# Minibinder variants against the bacterial nucleoid-associated protein DU473_01310

Target, nucleoid-associated protein DU473_01310: MFDNLDLSKMGELLNKVQEQAKAIESELDKKEFCAKSGAGLVKVSANGKGEIIDIAIDDSLLEDKESLQILLISATNDVLAMVAKNRNSLATDVLGGLKL

Starting binder: SPTSREIIAGWNRNYQRTVAEIRDRQRRLRAARGDGELRRRLKAEIQALVAKIIRNTLRAIFEILALI

The two are predicted to dock like this:
Amino acid sequence: MFDNLDLSKMGELLNKVQEQAKAIESELDKKEFCAKSGAGLVKVSANGKGEIIDIAIDDSLLEDKESLQILLISATNDVLAMVAKNRNSLATDVLGGLKL
Amino acid sequence: SPTSREIIAGWNRNYQRTVAEIRDRQRRLRAARGDGELRRRLKAEIQALVAKIIRNTLRAIFEILALI
Repeated sequence: MFDNLDLSKMGELLNKVQEQAKAIESELDKKEFCAKSGAGLVKVSANGKGEIIDIAIDDSLLEDKESLQILLISATNDVLAMVAKNRNSLATDVLGGLKL
Repeated sequence: SPTSREIIAGWNRNYQRTVAEIRDRQRRLRAARGDGELRRRLKAEIQALVAKIIRNTLRAIFEILALI
């Protein structure tokens, strides 16, 4: 068993993970996610890296600071959850492709 | 934070050290004919060193994936 263990395959596995991680990072720049709150009165968009790229606010909220704050927090948390779920799914796919 | 290149370099240093320890135990195991207790201990040490390589590899994989 130990004389036949191909430990060089561990290094190859790690290099494959590095290559897949770089490819995923490139694809994350291209992914966009959007979450809405208040039946669409607030929309927040983020890319796959978790950067907020757009916020749309209905004019009806501009005189209602408390509602605006609540709906912004809600949409922002939701879009960040979408980003995190996508990242976790991609990482799981890499792990599922490995033969450990 | 470490780059994926630094993570792999750290893994490789630990790997080389651990392989040297495995080779040492294998030599001692071959020389330990007739000492059943020593042979059992050496086999257990080799198994633990192989497990260490596996754990270190998994840790490196998770560290690289955490960079995305």

All structures and effects described here are computed rather than measured, and real binding may differ.

## 1. Ile8 to Pro

Relative to the starting binder, which is the first template, Ile8 to Pro is predicted to weaken association with the target. Neither design has a reliable placement on the target, so contacts cannot explain the result. Proline lacks a backbone amide hydrogen and may disrupt the binder's first helix.

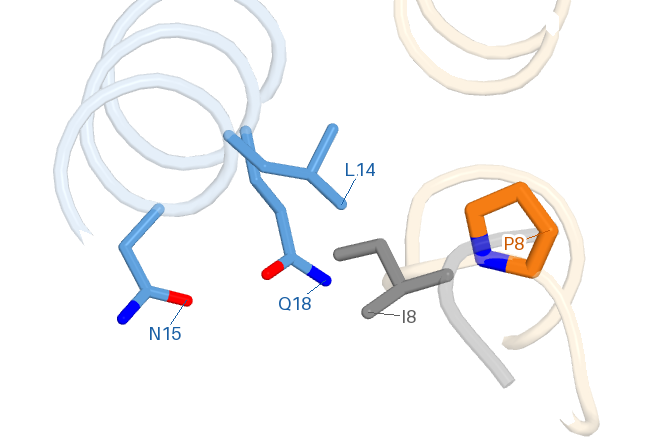
Ile8 to Pro, with the old side chain in gray, the new one in orange, and target Leu14, Asn15 and Gln18 in blue. The close-ups each come from a single predicted structure, whose polar contacts are dashed; the description keeps to bonds found in a majority of the models.

## 2. Thr57 to Ile and Leu65 to Trp

Thr57 to Ile with Leu65 to Trp gives a regression from the template in predicted binding. Both substitutions add nonpolar surface to the binder's second helix, but the complex remains uncertain, and their effects cannot be separated.

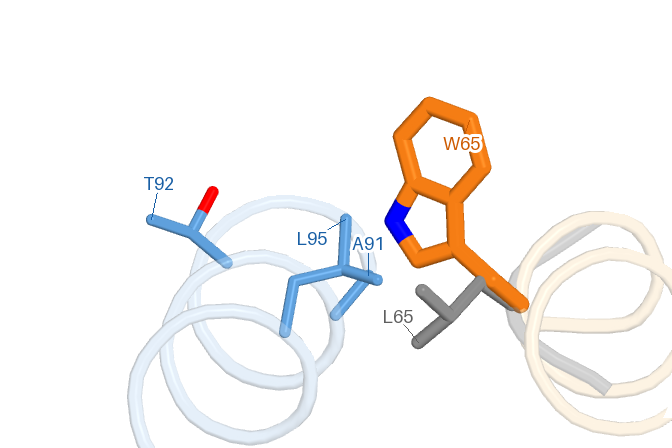
Leu65 to Trp near target Ala91, Thr92 and Leu95, with the old binder overlaid on the new pose.

## 3. Trp11 to Ser

With Trp11 to Ser, the binder is expected to bind worse. The first helix trades a broad aromatic ring for a small hydroxyl group. Lost nonpolar surface is a possible cause, though neither model offers dependable contacts to support this.

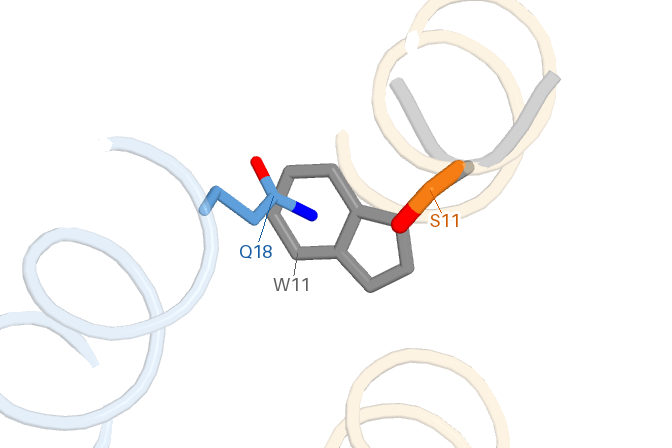
Trp11 to Ser near target Gln18, with the old binder overlaid on the new pose.

## 4. Ile68 to Asp

The computed effect of Ile68 to Asp on binding is unfavorable. A negative charge replaces a hydrophobic side chain in the binder's terminal loop. The binding mode is unresolved before and after, leaving the cause open.

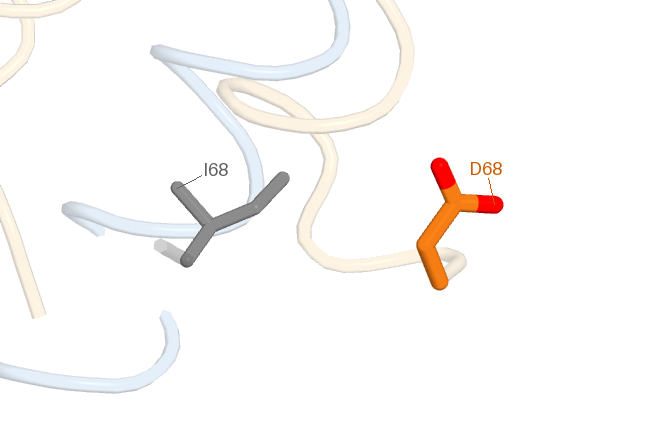
Ile68 to Asp, with the old binder overlaid on the new pose and no target residue close enough to draw.

## 5. Val50 to Lys

Against the template, Val50 to Lys is predicted to make a far better binder. The complex now has a well-defined arrangement, in which Lys50, on the second helix, only grazes target Phe2. So light a contact hardly explains the gain. Lysine suits helices and solvent exposure better than valine does, which may help at the interface edge. This mutant becomes the template.

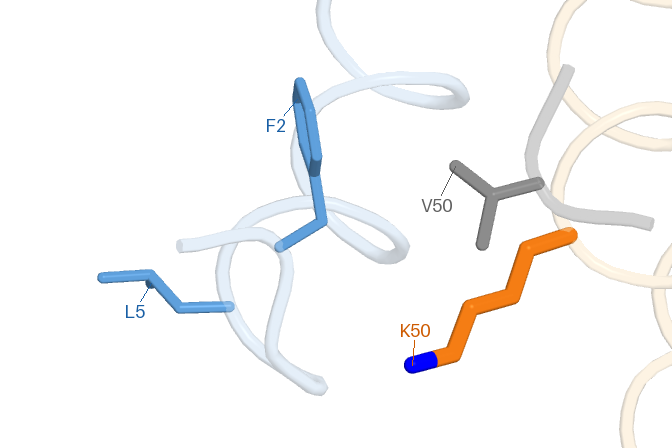
Val50 to Lys beside target Phe2 and Leu5.

## 6. Ser4 to Ala

If Ser4 to Ala is introduced, the template is expected to remain the better binder by far. Ser4, early in the first helix, rests against target Gln18 and hydrogen-bonds to it. Alanine lacks the hydroxyl, and the mutant has no reliable placement, suggesting that this polar contact helps position the helix.

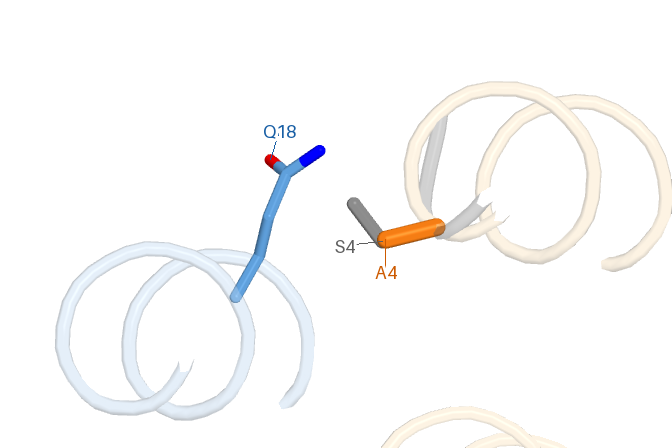
Ser4 to Ala near target Gln18, with the mutant overlaid on the template's pose.

## 7. Trp11 to Ile and Leu65 to Ile

Relative to the template, Trp11 to Ile with Leu65 to Ile greatly weakens the modelled association. Binder Trp11 covers target Met10, Gly11 and Leu14, while binder Leu65 meets target Val17, Val94 and Leu95. Both replacements are hydrophobic, yet the defined binding mode disappears, so shape probably matters at one or both positions.

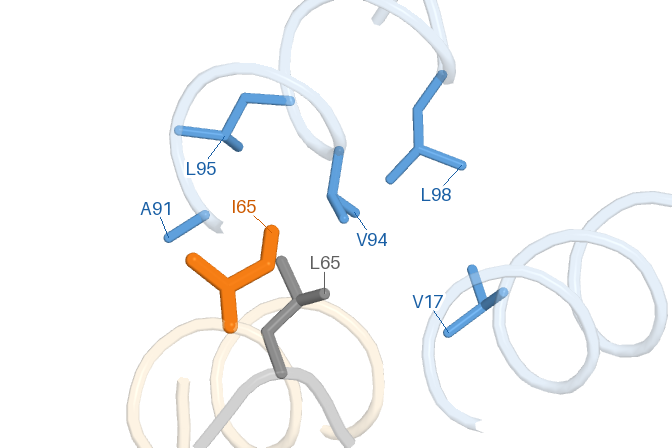
Leu65 to Ile among target Val17, Val94 and Leu95.

## 8. Ile54 to Gly, Ala60 to Leu and Ile64 to Lys

Ile54 to Gly, Ala60 to Leu and Ile64 to Lys together give a large regression in predicted binding. In the template, these second-helix residues respectively brush target Met10, sit against Leu14 and meet Val17. The mutant cannot be placed with confidence. Glycine may loosen the helix, leucine may crowd a close fit, and lysine would bring charge to a nonpolar surface.

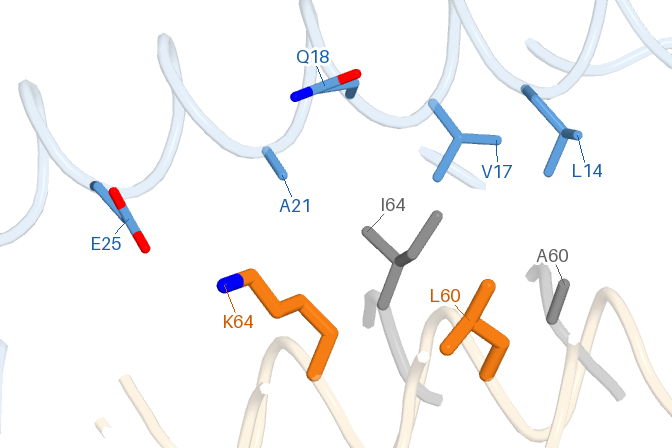
Ile64 to Lys and Ala60 to Leu near target Leu14, Val17 and Ala21.

## 9. Ile8 to Leu, Thr57 to Arg and Leu65 to Gly

With Ile8 to Leu, Thr57 to Arg and Leu65 to Gly, the binder is expected to bind much worse. Binder Ile8 originally contacts target Leu14 and Gln18, and binder Thr57 contacts target Met10 and Leu14. No dependable interface remains. Arginine may be too long and charged for its site, while glycine removes the side chain that meets target Val17, Val94 and Leu95.

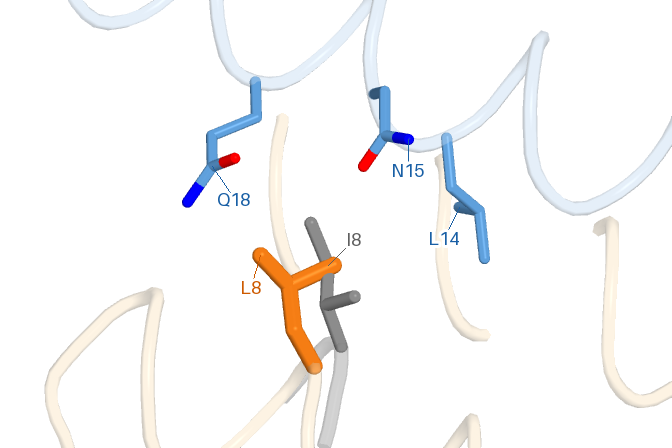
Ile8 to Leu near target Leu14, Asn15 and Gln18, with the mutant overlaid on the template's pose.

## 10. Ile53 to Trp

The computed effect of Ile53 to Trp on binding is strongly unfavorable. Ile53, on the second helix, lies against target Leu7, whereas the mutant finds no clear position on the target. This single substitution suggests that a bulky, rigid indole does not fit where the aliphatic side chain does.

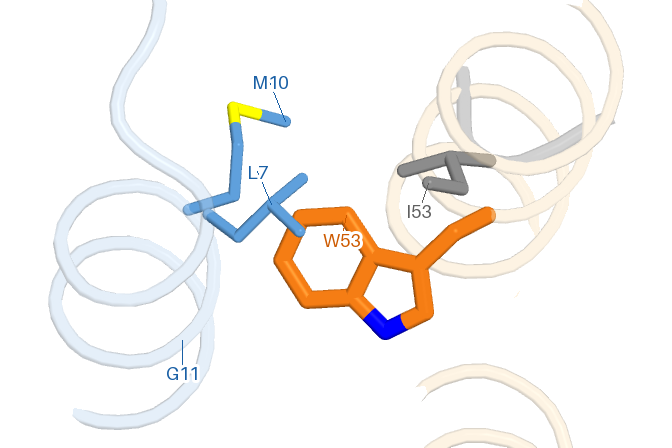
Ile53 to Trp beside target Leu7, Met10 and Gly11.

## 11. Ile54 to Gln, Ala60 to Leu and Leu65 to Tyr

Against the template, Ile54 to Gln, Ala60 to Leu and Leu65 to Tyr are predicted to make a far poorer binder. The complex becomes uncertain. Binder Ile54 has only a light contact with target Met10 to lose, so crowding by Leu60 at target Leu14, or by Tyr65 at target Val94 and Leu95, seems likelier. Neither effect is isolated.

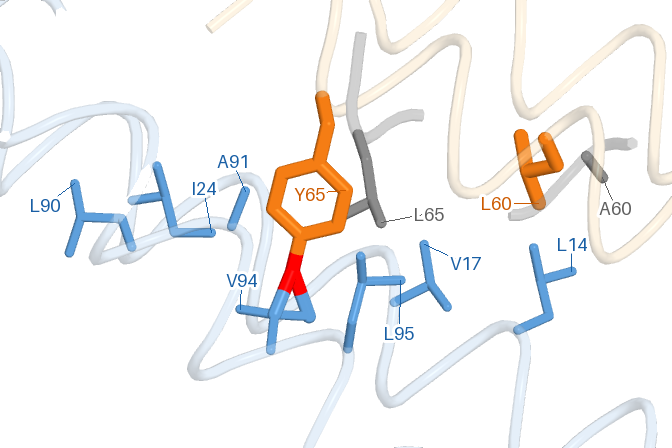
Leu65 to Tyr and Ala60 to Leu near target Leu14, Val17, Val94 and Leu95.

## 12. Tyr15 to Phe, Phe62 to Gln and Ile68 to Trp

If Tyr15 to Phe, Phe62 to Gln and Ile68 to Trp are introduced, the template is expected to remain much the better binder. Its Tyr15 contacts target Leu7 and hydrogen-bonds to that residue's backbone, and its Phe62 leans on target Leu95. Its Ile68 nestles among target Ala21, Ile24 and Ala91, with a backbone hydrogen bond to target Arg87. The mutant's placement is unresolved, which could reflect the missing hydroxyl, the lost ring at 62 or the extra terminal bulk.

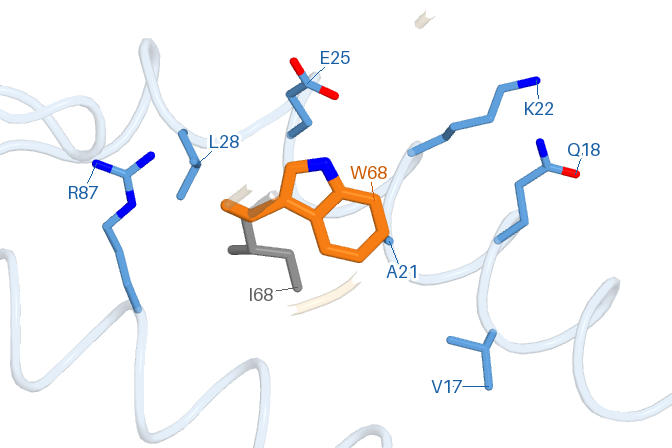
Ile68 to Trp near target Ala21, Leu28 and Arg87, with the mutant overlaid on the template's pose.

## 13. Trp11 to Thr, Tyr15 to Ile and Ile54 to Leu

Relative to the template, Trp11 to Thr, Tyr15 to Ile and Ile54 to Leu greatly weaken the modelled association. Two aromatic residues covering the target helix from Leu7 to Leu14 give way to smaller, β-branched ones, and no reliable complex results. Losing that coverage plausibly matters more than the conservative change beside target Met10.

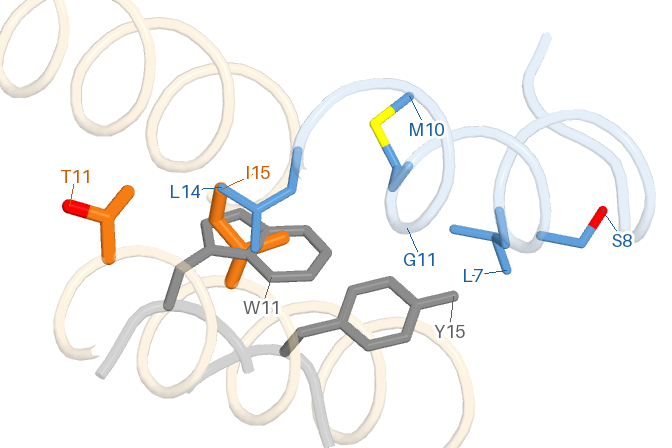
Trp11 to Thr and Tyr15 to Ile near target Leu7, Met10, Gly11 and Leu14.

## 14. Tyr15 to Ala and Val19 to Ala

Tyr15 to Ala with Val19 to Ala gives an improvement on the template in predicted binding. Position 15 loses its hydrogen bond and now only brushes target Leu7, as does position 19, which had no consistent contact. Binder Ile53 gains contact with target Met10. The hydrogen bond is thus dispensable here, and two small, helix-favoring residues on the first helix may let the partners settle closer. Both are carried forward in the new template.

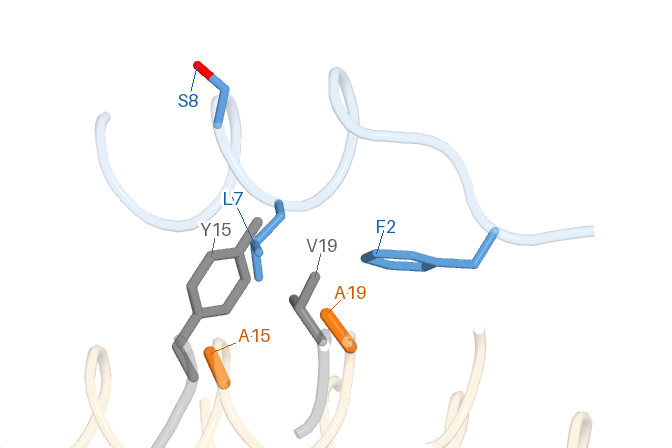
Tyr15 to Ala and Val19 to Ala near target Phe2, Leu7 and Ser8.

## 15. Trp11 to Val and Phe62 to Asn

With Trp11 to Val and Phe62 to Asn, the binder is expected to bind far worse. In the template, Trp11 spans target Leu7, Met10, Gly11 and Leu14, and Phe62 meets target Leu95. Each binder helix loses an aromatic contact, which may explain why the binding mode is no longer defined.

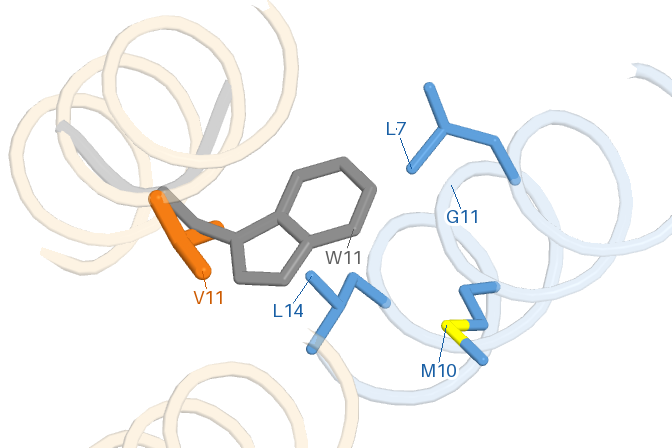
Trp11 to Val near target Leu7, Met10, Gly11 and Leu14, with the mutant overlaid on the template's pose.

## 16. Arg5 to Asp, Ala19 to Gln and Ile54 to Tyr

The computed effect of Arg5 to Asp, Ala19 to Gln and Ile54 to Tyr on binding is favorable. Three marginal contacts give way to firmer ones. Binder Asp5 hydrogen-bonds to target Gln18, which arginine only grazed, and the longer Gln19 lies against target Leu7. Binder Tyr54 exchanges a light touch on target Met10 for contact with Phe2, an aromatic partner in the target's opening loop. Any of these may contribute, and all three enter the template.

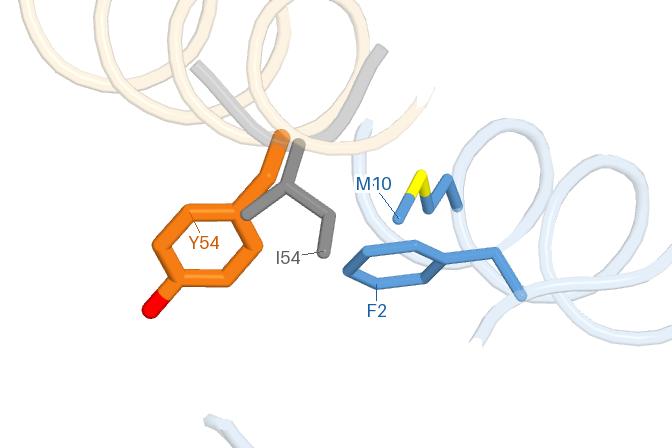
Ile54 to Tyr beside target Phe2 and Met10.

## 17. Ile53 to Val and Ile61 to Trp

Against the template, Ile53 to Val with Ile61 to Trp is predicted to make a much poorer binder. The complex stays defined but rearranges along the second helix. Binder Val53 keeps target Met10 but trades Leu7 for Leu5, and binder Trp61 keeps target Leu13 and Val17 but trades Leu98 for Leu14. Binder Tyr54 gains target Leu5 and Met10, while binder Phe62 loses target Leu95. The indole may push the target's C-terminal segment away, although valine could share the blame.

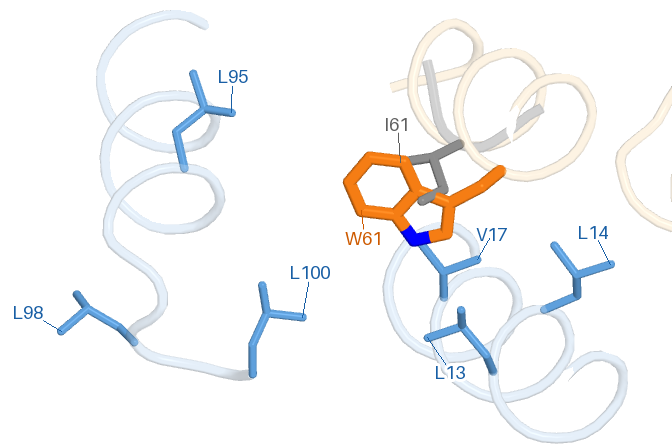
Ile61 to Trp among target Leu13, Leu14, Val17, Leu95 and Leu98.

## 18. Ser4 to Trp, Lys50 to Trp and Phe62 to Tyr

If Ser4 to Trp, Lys50 to Trp and Phe62 to Tyr are introduced, the template is expected to remain the better binder. Binder Trp4 spreads over target Gln18, Ala21, Lys22 and Glu25 but lacks serine's hydrogen bond. Binder Trp50 retains target Phe2, hydrogen-bonds to its backbone and reaches target Asp3 and Leu7. Binder Tyr62 keeps target Leu95.

Elsewhere, binder Tyr54 gains target Met10, but binder Ala15 and Ile68 lose target Leu7 and Ala91 respectively. Broader contact at the edges may come at the expense of the existing fit.

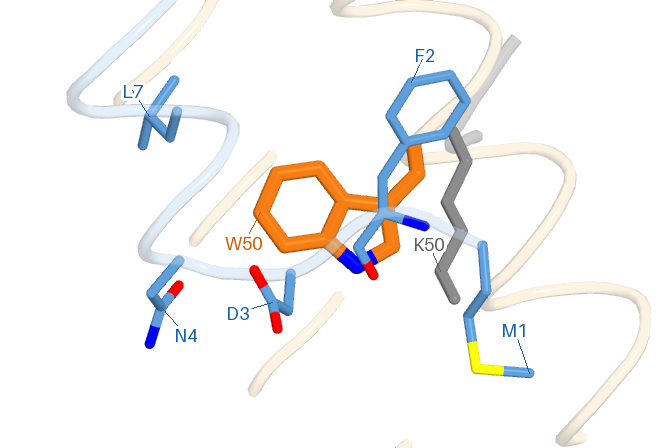
Lys50 to Trp near target Phe2, Asp3 and Leu7.

## 19. Ala15 to Trp and Leu65 to Glu

Relative to the template, Ala15 to Trp with Leu65 to Glu greatly weakens the modelled association. The mutant has no trustworthy placement. Tryptophan may crowd target Leu7 where alanine fits, and glutamate would put a charge where leucine meets the nonpolar target residues Val17, Val94 and Leu95.

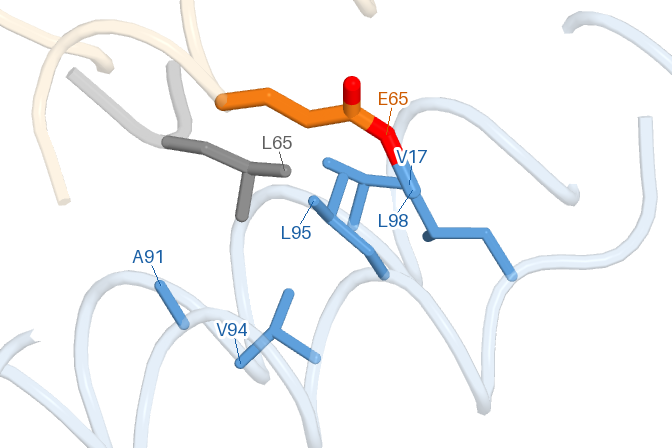
Leu65 to Glu among target Val17, Val94 and Leu95.

## The best design and what the predictions favor

Mutant 16 ranks highest and is predicted to bind far better than the starting binder. It differs from the start by Arg5 to Asp, Tyr15 to Ala, Val19 to Gln, Val50 to Lys and Ile54 to Tyr.

Final binder: SPTSDEIIAGWNRNAQRTQAEIRDRQRRLRAARGDGELRRRLKAEIQALKAKIYRNTLRAIFEILALI

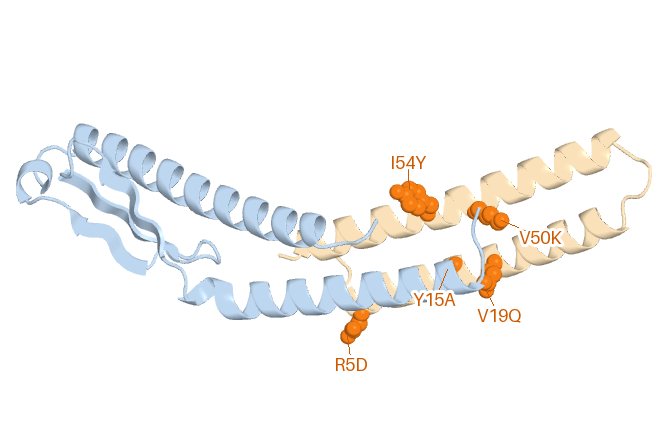
The final complex, with the target in pale blue, the binder in pale orange and side chains that differ from the start as orange spheres.

The predictions favor a closely fitted hydrophobic face built from both binder helices. Binder Ile8, Trp11, Ile53, Thr57, Ala60 and Ile64 cover the target's helical stretch from Leu7 to Gln18, with a broad aromatic at 11, compact residues at 57 and 60, and aliphatic ones elsewhere. Binder Ile61, Leu65 and Ile68 bridge the target's N-terminal and C-terminal regions, while binder Phe62 covers target Leu95.

At the edges, the predictions favor short hydrogen-bonding residues, Ser4 and Asp5, facing target Gln18. They also favor Ala15 and Gln19 beside target Leu7, and Lys50 and Tyr54 beside target Phe2. Lysine in place of valine at 50 is the only gain traced to one substitution.

Single substitutions argue against alanine at binder position 4, proline at 8, serine at 11, tryptophan at 53 and aspartate at 68. Less directly, the combined mutants argue against shrinking Trp11, enlarging 60 or 61, replacing Leu65, and placing polar or charged groups on the hydrophobic face. In these models, matching the size and shape of the target's surface appears to matter more than adding bulk or contacts.